Side-chain replacements in a nanobody against an Oleiphilus protein

The target is a carboxymuconolactone decarboxylase-like domain-containing protein from an unclassified Oleiphilus: MSEQNKNLHATEDRKDVIAKLQELSPDFVGMISEFALGKVFDRPVLDDKLKEVVAITALISLGTERLLGHLESALADGFSKDELAEIIMLASIYLGFPRAIDAMLMLHEVASVQSNTAGLQGEK

The starting binder is a 121-residue nanobody (VHH): QVQLVESGGGLVQAGGSLRLSCAASGFRFYGAQLAWYRQAPGKEREWVAAISSVGYNTRYADSVKGRFTISRDNAKNTVYLQMNSLKPEDTAVYYCNVERGFLGIPIEDYWGQGTQVTVSA

This is the structural model for those sequences.
């Protein structure tokens, strides 16, 4: 992918992570691709937007740094910052404010990166 | 097994139009970012356009903005690139790319074989 991409993720870090996982265990990467994506995420009953809401809510409850990358992916996939903030607000009444505050701060960080990337692409 | 097949390339005079298609099998577009790239002879592959899986956001390289339109038809598992006002510098092999991640990690990254677009002066 060229640097000019509307690559909506931190491309260098993401490619470094997948390369490390592949080097350590291609079987583990295969399990994600074949099972998580191929057998679960690809099920046709729910639309993709609803699947993302479920995933985001679950990741908020876990308090994992993986939520940061997922929020970044969701923005890239067409969720607005406002939509993600509304999801976090709704989740907070069931999951509590500590998790929701952490998620909001992650959203802020990711939205700031996306804005900076868009500004850099404006150079032409 | 995933297969991406591009079509719609060909020879066209400057100012003309072409519509590229990329049909996927063994892989559903839901949850995937779709993109077109191109590679001219002797040059590095460059990104042309992308469309998100949710919300249908589109983005374009500056060199094609206003002339090219990316779209997707999830029912047909197909992504399109409508190319208008073609210029000789648009001559390249055009590749479709499908990327799907998990937790921000790009787990699946598939490329088609490419279709030649030649724009004569």
């Amino acid at each position: 992918m060229s640097e000019q991409n509307k690559n909506l993720h931190a491309t260098e870090d993401r490619k470094d992570v997948i390369a490390k996982l592949q080097e350590l265990s291609p079987d583990f990467v295969g399990m994600i691709s074949e099972f998580a994506l191929g057998k679960v995420f690809d099920r046709p009953v729910l639309d993709d937007k609803l699947k993302e809401v479920v995933a985001i809510t679950a990741l908020i409850s876990l308090g994992t740094e993986r939520l940061l990358g997922h929020l970044e992916s969701a923005l890239a996939d067409g969720f607005s910052k406002d939509e993600l903030a509304e999801i976090i607000m709704l989740a907070s009444i069931y999951l509590g404010f500590p998790r929701a505050i952490d998620a909001m701060l992650m959203l802020h960080e990711v939205a700031s990166v996306q804005s900076n990337t868009a500004g850099l692409q404006g150079e032409k | 097994q995933v297969q991406l097949v591009e079509s719609g390339g060909g020879l066209v005079q400057a100012g003309g139009s072409l519509r590229l298609s990329c049909a996927a099998s063994g892989f559903r577009f839901y949850g995937a970012q779709l993109a077109w790239y191109r590679q001219a002879p002797g040059k590095e592959r460059e990104w042309v356009a992308a469309i998100s899986s949710v919300g249908y956001n589109t983005r374009y390289a500056d060199s094609v903005k206003g002339r090219f339109t990316i779209s997707r038809d999830n029912a047909k598992n197909t992504v399109y690139l409508q190319m208008n006002s073609l210029k000789p510098e648009d001559t390249a092999v055009y590749y479709c790319n499908v990327e799907r991640g998990f937790l921000g990690i790009p787990i699946e990254d598939y490329w088609g074989q490419g279709t030649q677009v030649t724009v004569s002066a």

The site is mostly helical. The binder's CDR3 loop lies against a hydrophobic patch that includes target Val17, Ile18, Leu21, Ile32 and Leu37, while CDR1 and CDR2 meet target Asp42, Asp48 and Asp77. Numbering is sequential along each chain and follows no antibody scheme. All structures and binding effects here are computed rather than measured, and may be mistaken. Each step is compared with the template, the best design so far.

1. Does changing binder Gln33 to Ile do anything to binding at all? Prediction: Yes, it strengthens it. In CDR1, Gln33 only grazes target Leu8, Ala76 and Asp77, and Ile grazes Asp77 alone. Nearby, binder Tyr30 gains packing against target Asp42 and Pro44, so the benefit may come indirectly, from how the loop settles. Ile33 enters the template.

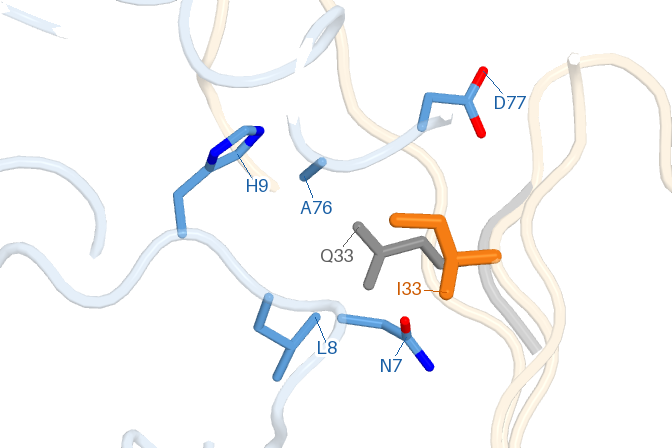
Binder Gln33 to Ile, with the old side chain gray, the new one orange, and target residues including Leu8, Ala76 and Asp77 blue. These views use one predicted model apiece and draw its polar contacts as dashes; a bond that most other predictions lack is treated as absent in the text.

2. How do Ala50 to Ile and Pro106 to Met alter the way the binder recognises the target? Prediction: Recognition worsens. Position 50 in CDR2 makes no lasting contact in either form. In CDR3, Pro106 rests against target Arg14 and Ile18, whereas Met trades Ile18 for Lys15. The pose shifts and binder Ile107 leaves target Val29. Proline's rigidity may help position the loop, but neither replacement is tested alone. Both are dropped.

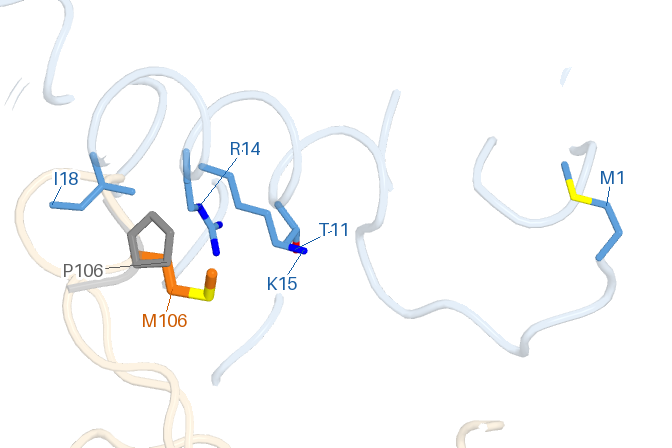
Binder Pro106 to Met beside target Arg14, Lys15 and Ile18.

3. Say we engineer Leu103 to Phe and Gly104 to Asp into the binder's CDR3. Gain, loss, or no real change in binding? Prediction: Loss. Phe keeps leucine's contacts with target Leu59 and Arg66 and adds Thr64. Asp meets target Arg66 and Gly69, and both new residues hydrogen-bond through their backbones to target His70. However, the binder moves, losing glycine's backbone bond to target Arg14 and Ile107's contact with target Val29. The added contacts apparently fail to compensate, and the template stands.

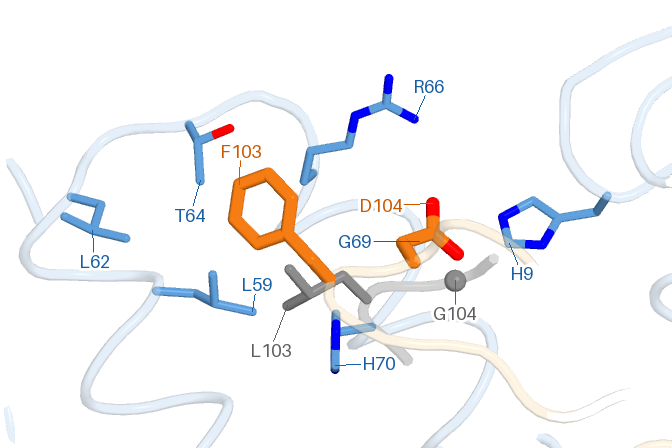
Binder Leu103 to Phe and Gly104 to Asp among target Leu59, Thr64, Arg66, Gly69 and His70.

4. Does Ser52 to Thr render the binder less effective at binding the target? Prediction: Yes, less effective. This CDR2 serine lies against target Asp77 and hydrogen-bonds to its backbone. Thr loses both interactions and touches target Leu120 instead. The lost bond plausibly explains the cost in this template, which keeps Ser52.

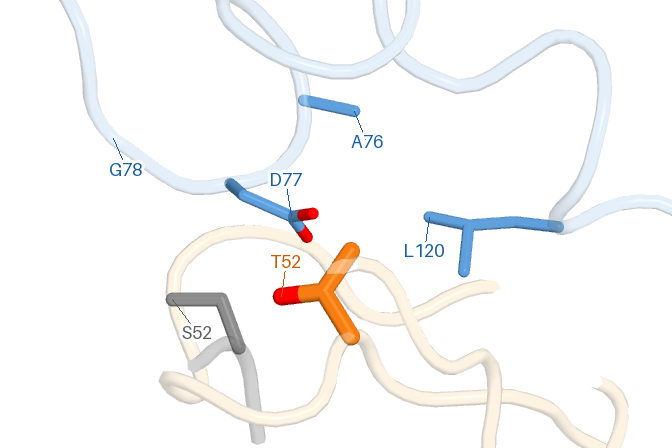
Binder Ser52 to Thr near target Asp77 and Leu120.

5. Do binder Ile105 to Met and Pro106 to Ala affect binding at all? Prediction: Yes, they weaken it. Met retains target Val17 and Leu21, and Ala retains target Arg14, adding a backbone bond to it. Both positions lose target Ile18, which binder Ile107 picks up while leaving target Val29. This rearranged packing may outweigh a new salt bridge from binder Asp109 to target Lys15. Neither replacement is kept.

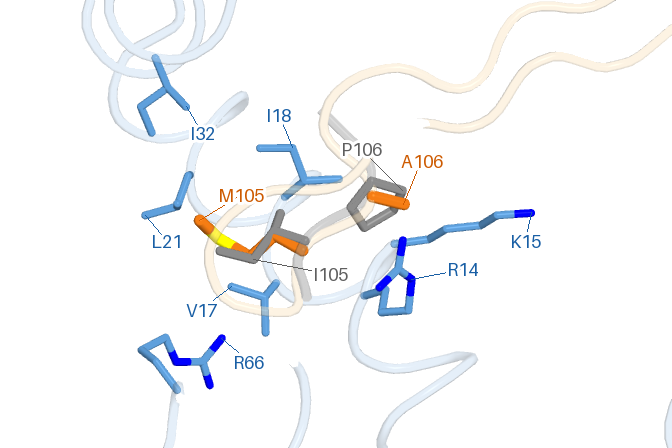
Binder Ile105 to Met and Pro106 to Ala with target Arg14, Val17, Ile18 and Leu21.

6. How do Arg28 to Gly and Gly55 to Asn change the binder's recognition of the target? Prediction: Recognition improves. In CDR1, arginine's packing against target Asp42 gives way to a hydrogen bond from the glycine backbone. In CDR2, Gly55 only brushes target Asp77, whereas the Asn amide bonds to the backbone of target Gly78. Binder Ser53 also gains a backbone-to-backbone bond with target Asp77. Either replacement could be responsible, and both join the template.

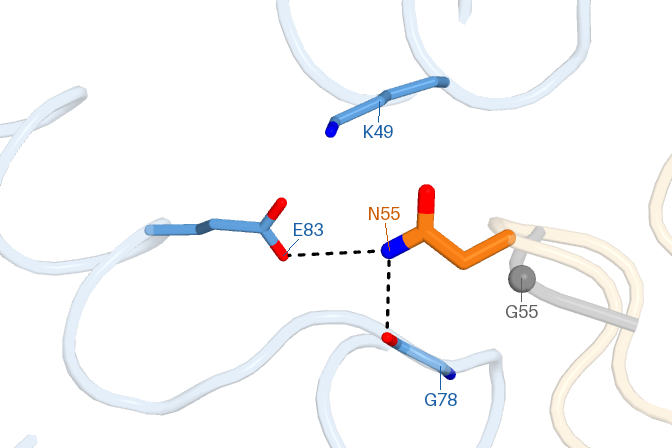
Binder Gly55 to Asn near target Lys49, Gly78 and Glu83.

7. Suppose we change binder Ile107 to Gly. Gain, loss, or no real change? Prediction: A large loss. Ile107 nestles against target Ile32, Ser33 and Leu37. Glycine, lacking a side chain, merely skims target Lys15 and Ile18. Binder Phe102 moves onto target Ile18, Val29 and Ser33, and binder Leu103 loses target Leu59 and Arg66. The isoleucine appears both to cover hydrophobic surface and to organise CDR3, and it stays.

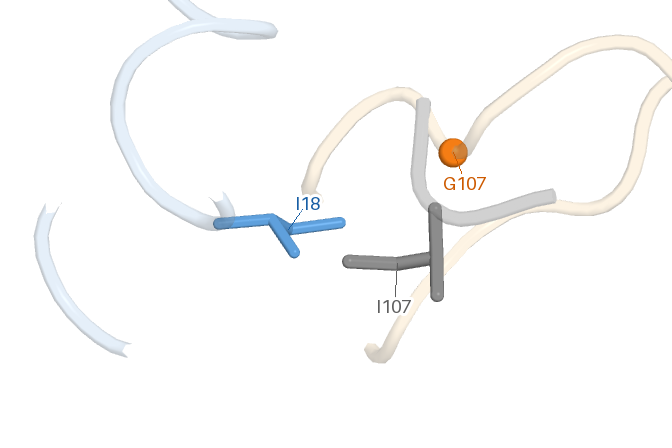
Binder Ile107 to Gly near target Ile18, with the old binder laid onto the new pose.

8. Do Ser52 to Thr and Gly104 to Glu make the binder less effective? Prediction: No, about equally effective. Thr still hydrogen-bonds to target Asp77. Glu packs against target Arg14, Gly69, His70 and Ser73, which glycine scarcely reaches, and bonds to the last two. But the pose shifts, and binder Ser53 and Val54 lose their bonds to the backbone of target Asp77. Gains and losses may cancel, and the template is unchanged.

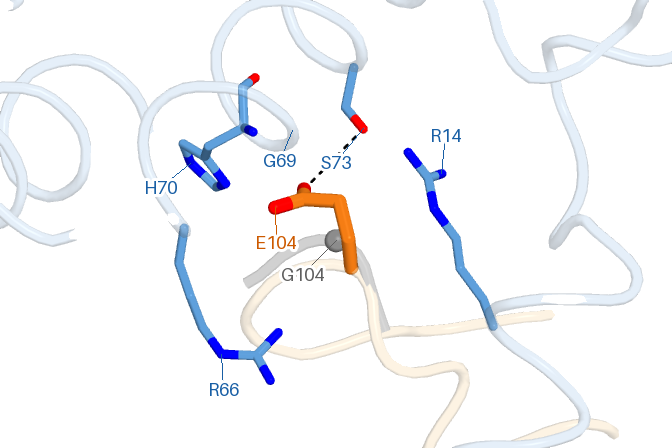
Binder Gly104 to Glu beside target Arg14, Gly69, His70 and Ser73.

9. Do binder Ser53 to Asp and Asn57 to Ser do anything to binding? Prediction: Yes, they weaken it greatly. Position 53 loses its backbone bond to target Asp77 and puts a negative charge near target Asp48 and Asp77. The shorter Ser57 loses asparagine's bond to the backbone of target Gly78. Repulsion and lost hydrogen bonds probably both contribute, and the pair is discarded.

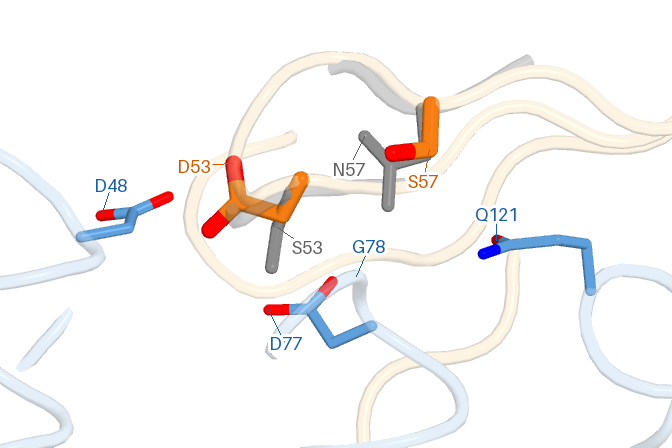
Binder Ser53 to Asp and Asn57 to Ser with target Asp48, Asp77 and Gly78.

10. How do binder Ser52 to Thr and Gly101 to Ser alter recognition? Prediction: Recognition improves. Thr preserves serine's interactions with target Asp77 and adds packing against target Gly78. In CDR3, Gly101 hardly touches target Leu37, while Ser hydrogen-bonds to target Arg14, which also gains a salt bridge with binder Glu99. Thr52 alone is unfavorable in step 4, hinting that Ser101 helps, but the template differs and the credit remains unassigned. Both are carried forward.

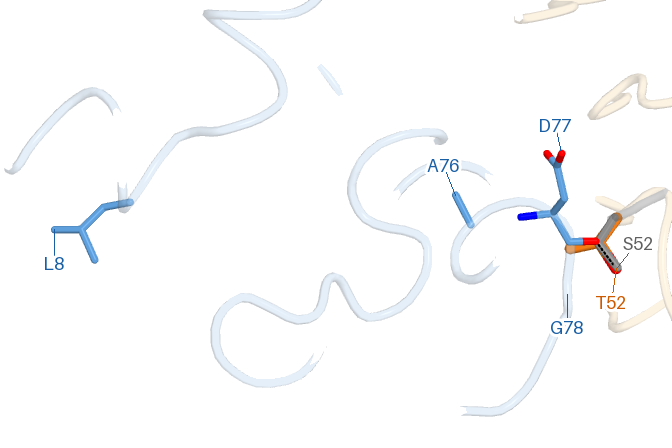
Binder Ser52 to Thr beside target Ala76, Asp77 and Gly78.

11. Say we build Gly104 to Glu and Ile105 to Leu into the binder. Gain, loss, or no real change? Prediction: No real change. Glu again bonds to target His70 and Ser73, replacing glycine's backbone bond to target Arg14. Leu keeps target Val17 but exchanges Ile18 and Leu21 for Arg14. The binder shifts, and its Gly28 loses the bond to target Asp42. The trade seems even, and the template stands.

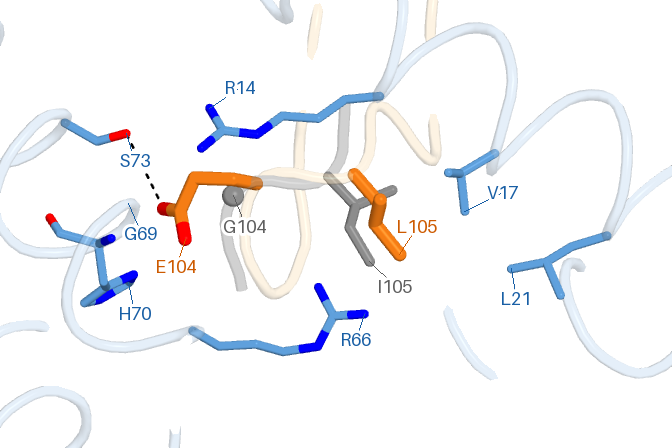
Binder Gly104 to Glu and Ile105 to Leu among target Arg14, Val17, Leu21, His70 and Ser73.

12. Does Glu108 to Asp render the binder less effective? Prediction: No, about equally effective. The shorter CDR3 acid keeps the hydrogen bond to target Ser33 but gives up packing against target Ser33 and Leu37, suggesting that this packing matters little. The template retains Glu108.

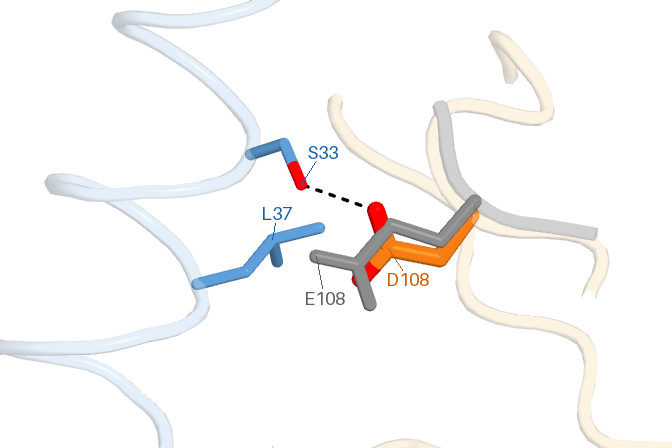
Binder Glu108 to Asp beside target Ser33 and Leu37.

13. Do binder Ile105 to Leu and Glu108 to Asp together affect binding at all? Prediction: Not really, they are roughly neutral. Leu again swaps target Ile18 and Leu21 for Arg14, and Asp holds the bond to target Ser33. Binder Glu99 loses its salt bridge to target Arg14. The contacts do not explain why these losses cost so little. Neither replacement is adopted.

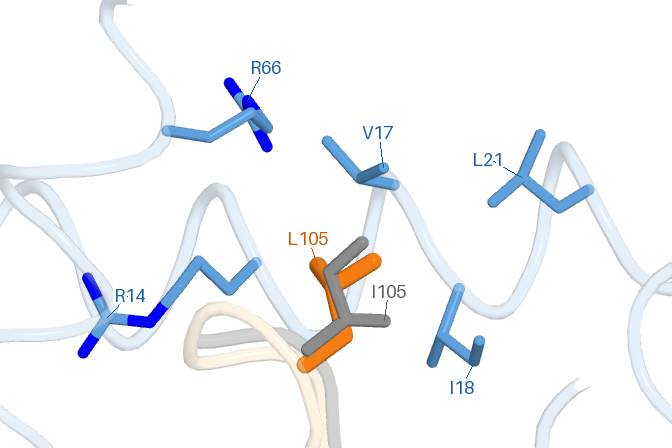
Binder Ile105 to Leu near target Arg14, Val17, Ile18 and Leu21.

14. How do Gly31 to Arg and Phe102 to Tyr alter the way the binder recognises the target? Prediction: Recognition worsens. Arg forms salt bridges with target Glu52 and Asp77 but forfeits glycine's backbone bond to target Asp48. Binder Ser53 and Val54 also leave that aspartate, and binder Asn55 loses its bond to target Glu83. Tyr, like Phe, contacts target Ile32 and Ala36. Arginine's bulk may disturb CDR2, though a cost from the tyrosine hydroxyl cannot be excluded. Both are dropped.

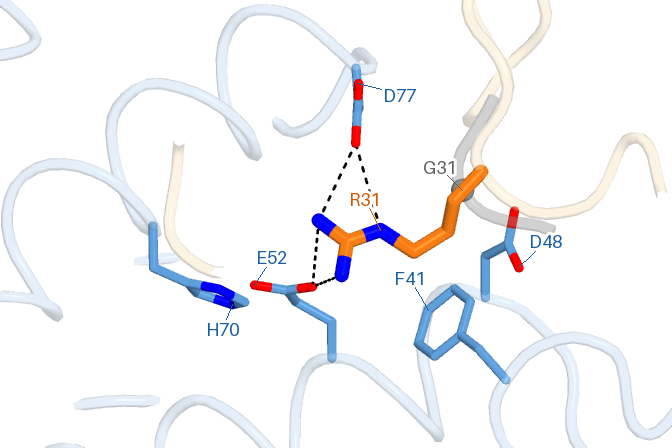
Binder Gly31 to Arg among target Asp48, Glu52 and Asp77.

15. Suppose the binder receives Phe29 to Gly and Ser53 to His. Gain, loss, or no real change? Prediction: Loss. Position 29 makes only glancing contact either way, although Phe may support CDR1's shape. His bonds to target Asp48 but loses serine's backbone bond to target Asp77. As the pose changes, new hydrogen bonds form, but binder Gly28 and Gly31 lose theirs to target Asp42 and Asp48, which may matter more. The template is unchanged.

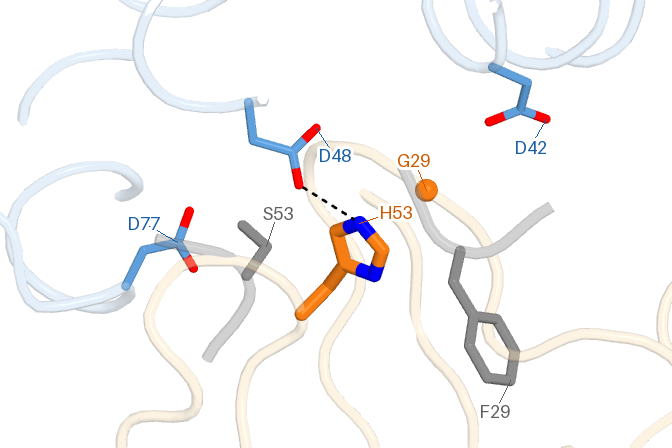
Binder Ser53 to His and Phe29 to Gly with target Asp42, Asp48 and Asp77.

16. Does Ser53 to Asp alone make the binder less effective? Prediction: Yes, less effective. Asp still lies against target Asp48, and its backbone still bonds to target Asp77, but its carboxylate now sits near that of target Asp48. Binder Ile33 also loses target Ala76. Charge repulsion is the likely cause, consistent with step 9, and Ser53 stays.

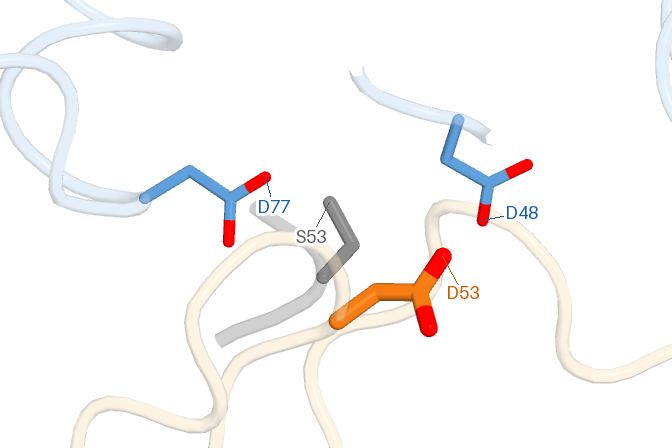
Binder Ser53 to Asp beside target Asp48 and Asp77.

The best design overall is the template from step 10: QVQLVESGGGLVQAGGSLRLSCAASGFGFYGAILAWYRQAPGKEREWVAAITSVNYNTRYADSVKGRFTISRDNAKNTVYLQMNSLKPEDTAVYYCNVERSFLGIPIEDYWGQGTQVTVSA

It carries Arg28 to Gly, Gln33 to Ile, Ser52 to Thr, Gly55 to Asn and Gly101 to Ser. It is predicted to bind far better than the starting design, with moderate confidence in the modelled interface.

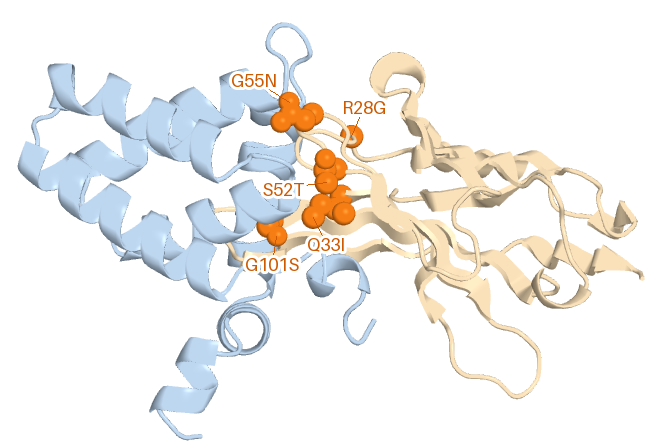
The final complex, with the target pale blue, the binder pale orange and side chains that differ from the start as orange spheres.

The predictions favor a hydrophobic CDR3 face. Binder Ile107, covering target Val29, Ile32, Ser33 and Leu37, has the clearest support. Around it sit binder Phe102, Leu103, Pro106 and an aliphatic residue at 105, where Leu appears tolerated in place of Ile. Binder Glu99 and Ser101 supply polar partners for target Arg14. Either acid serves at binder position 108, and Glu at 104 brings no net gain in the pairs tried.

Against target Asp42, Asp48, Asp77 and Gly78, the predictions favor mostly small, uncharged residues and hydrogen bonds involving the backbone. Binder Gly28, Gly31, Thr52, Ser53, Asn55 and Asn57 provide these, with Tyr30, Ile33 and Val54 packing alongside, though Thr52 depends on its context. The predictions argue against an acid at binder position 53 or stripping the side chain from 107. Less certainly, since the evidence comes from paired replacements, they also argue against replacing binder Pro106 or adding bulk at 31 or 53.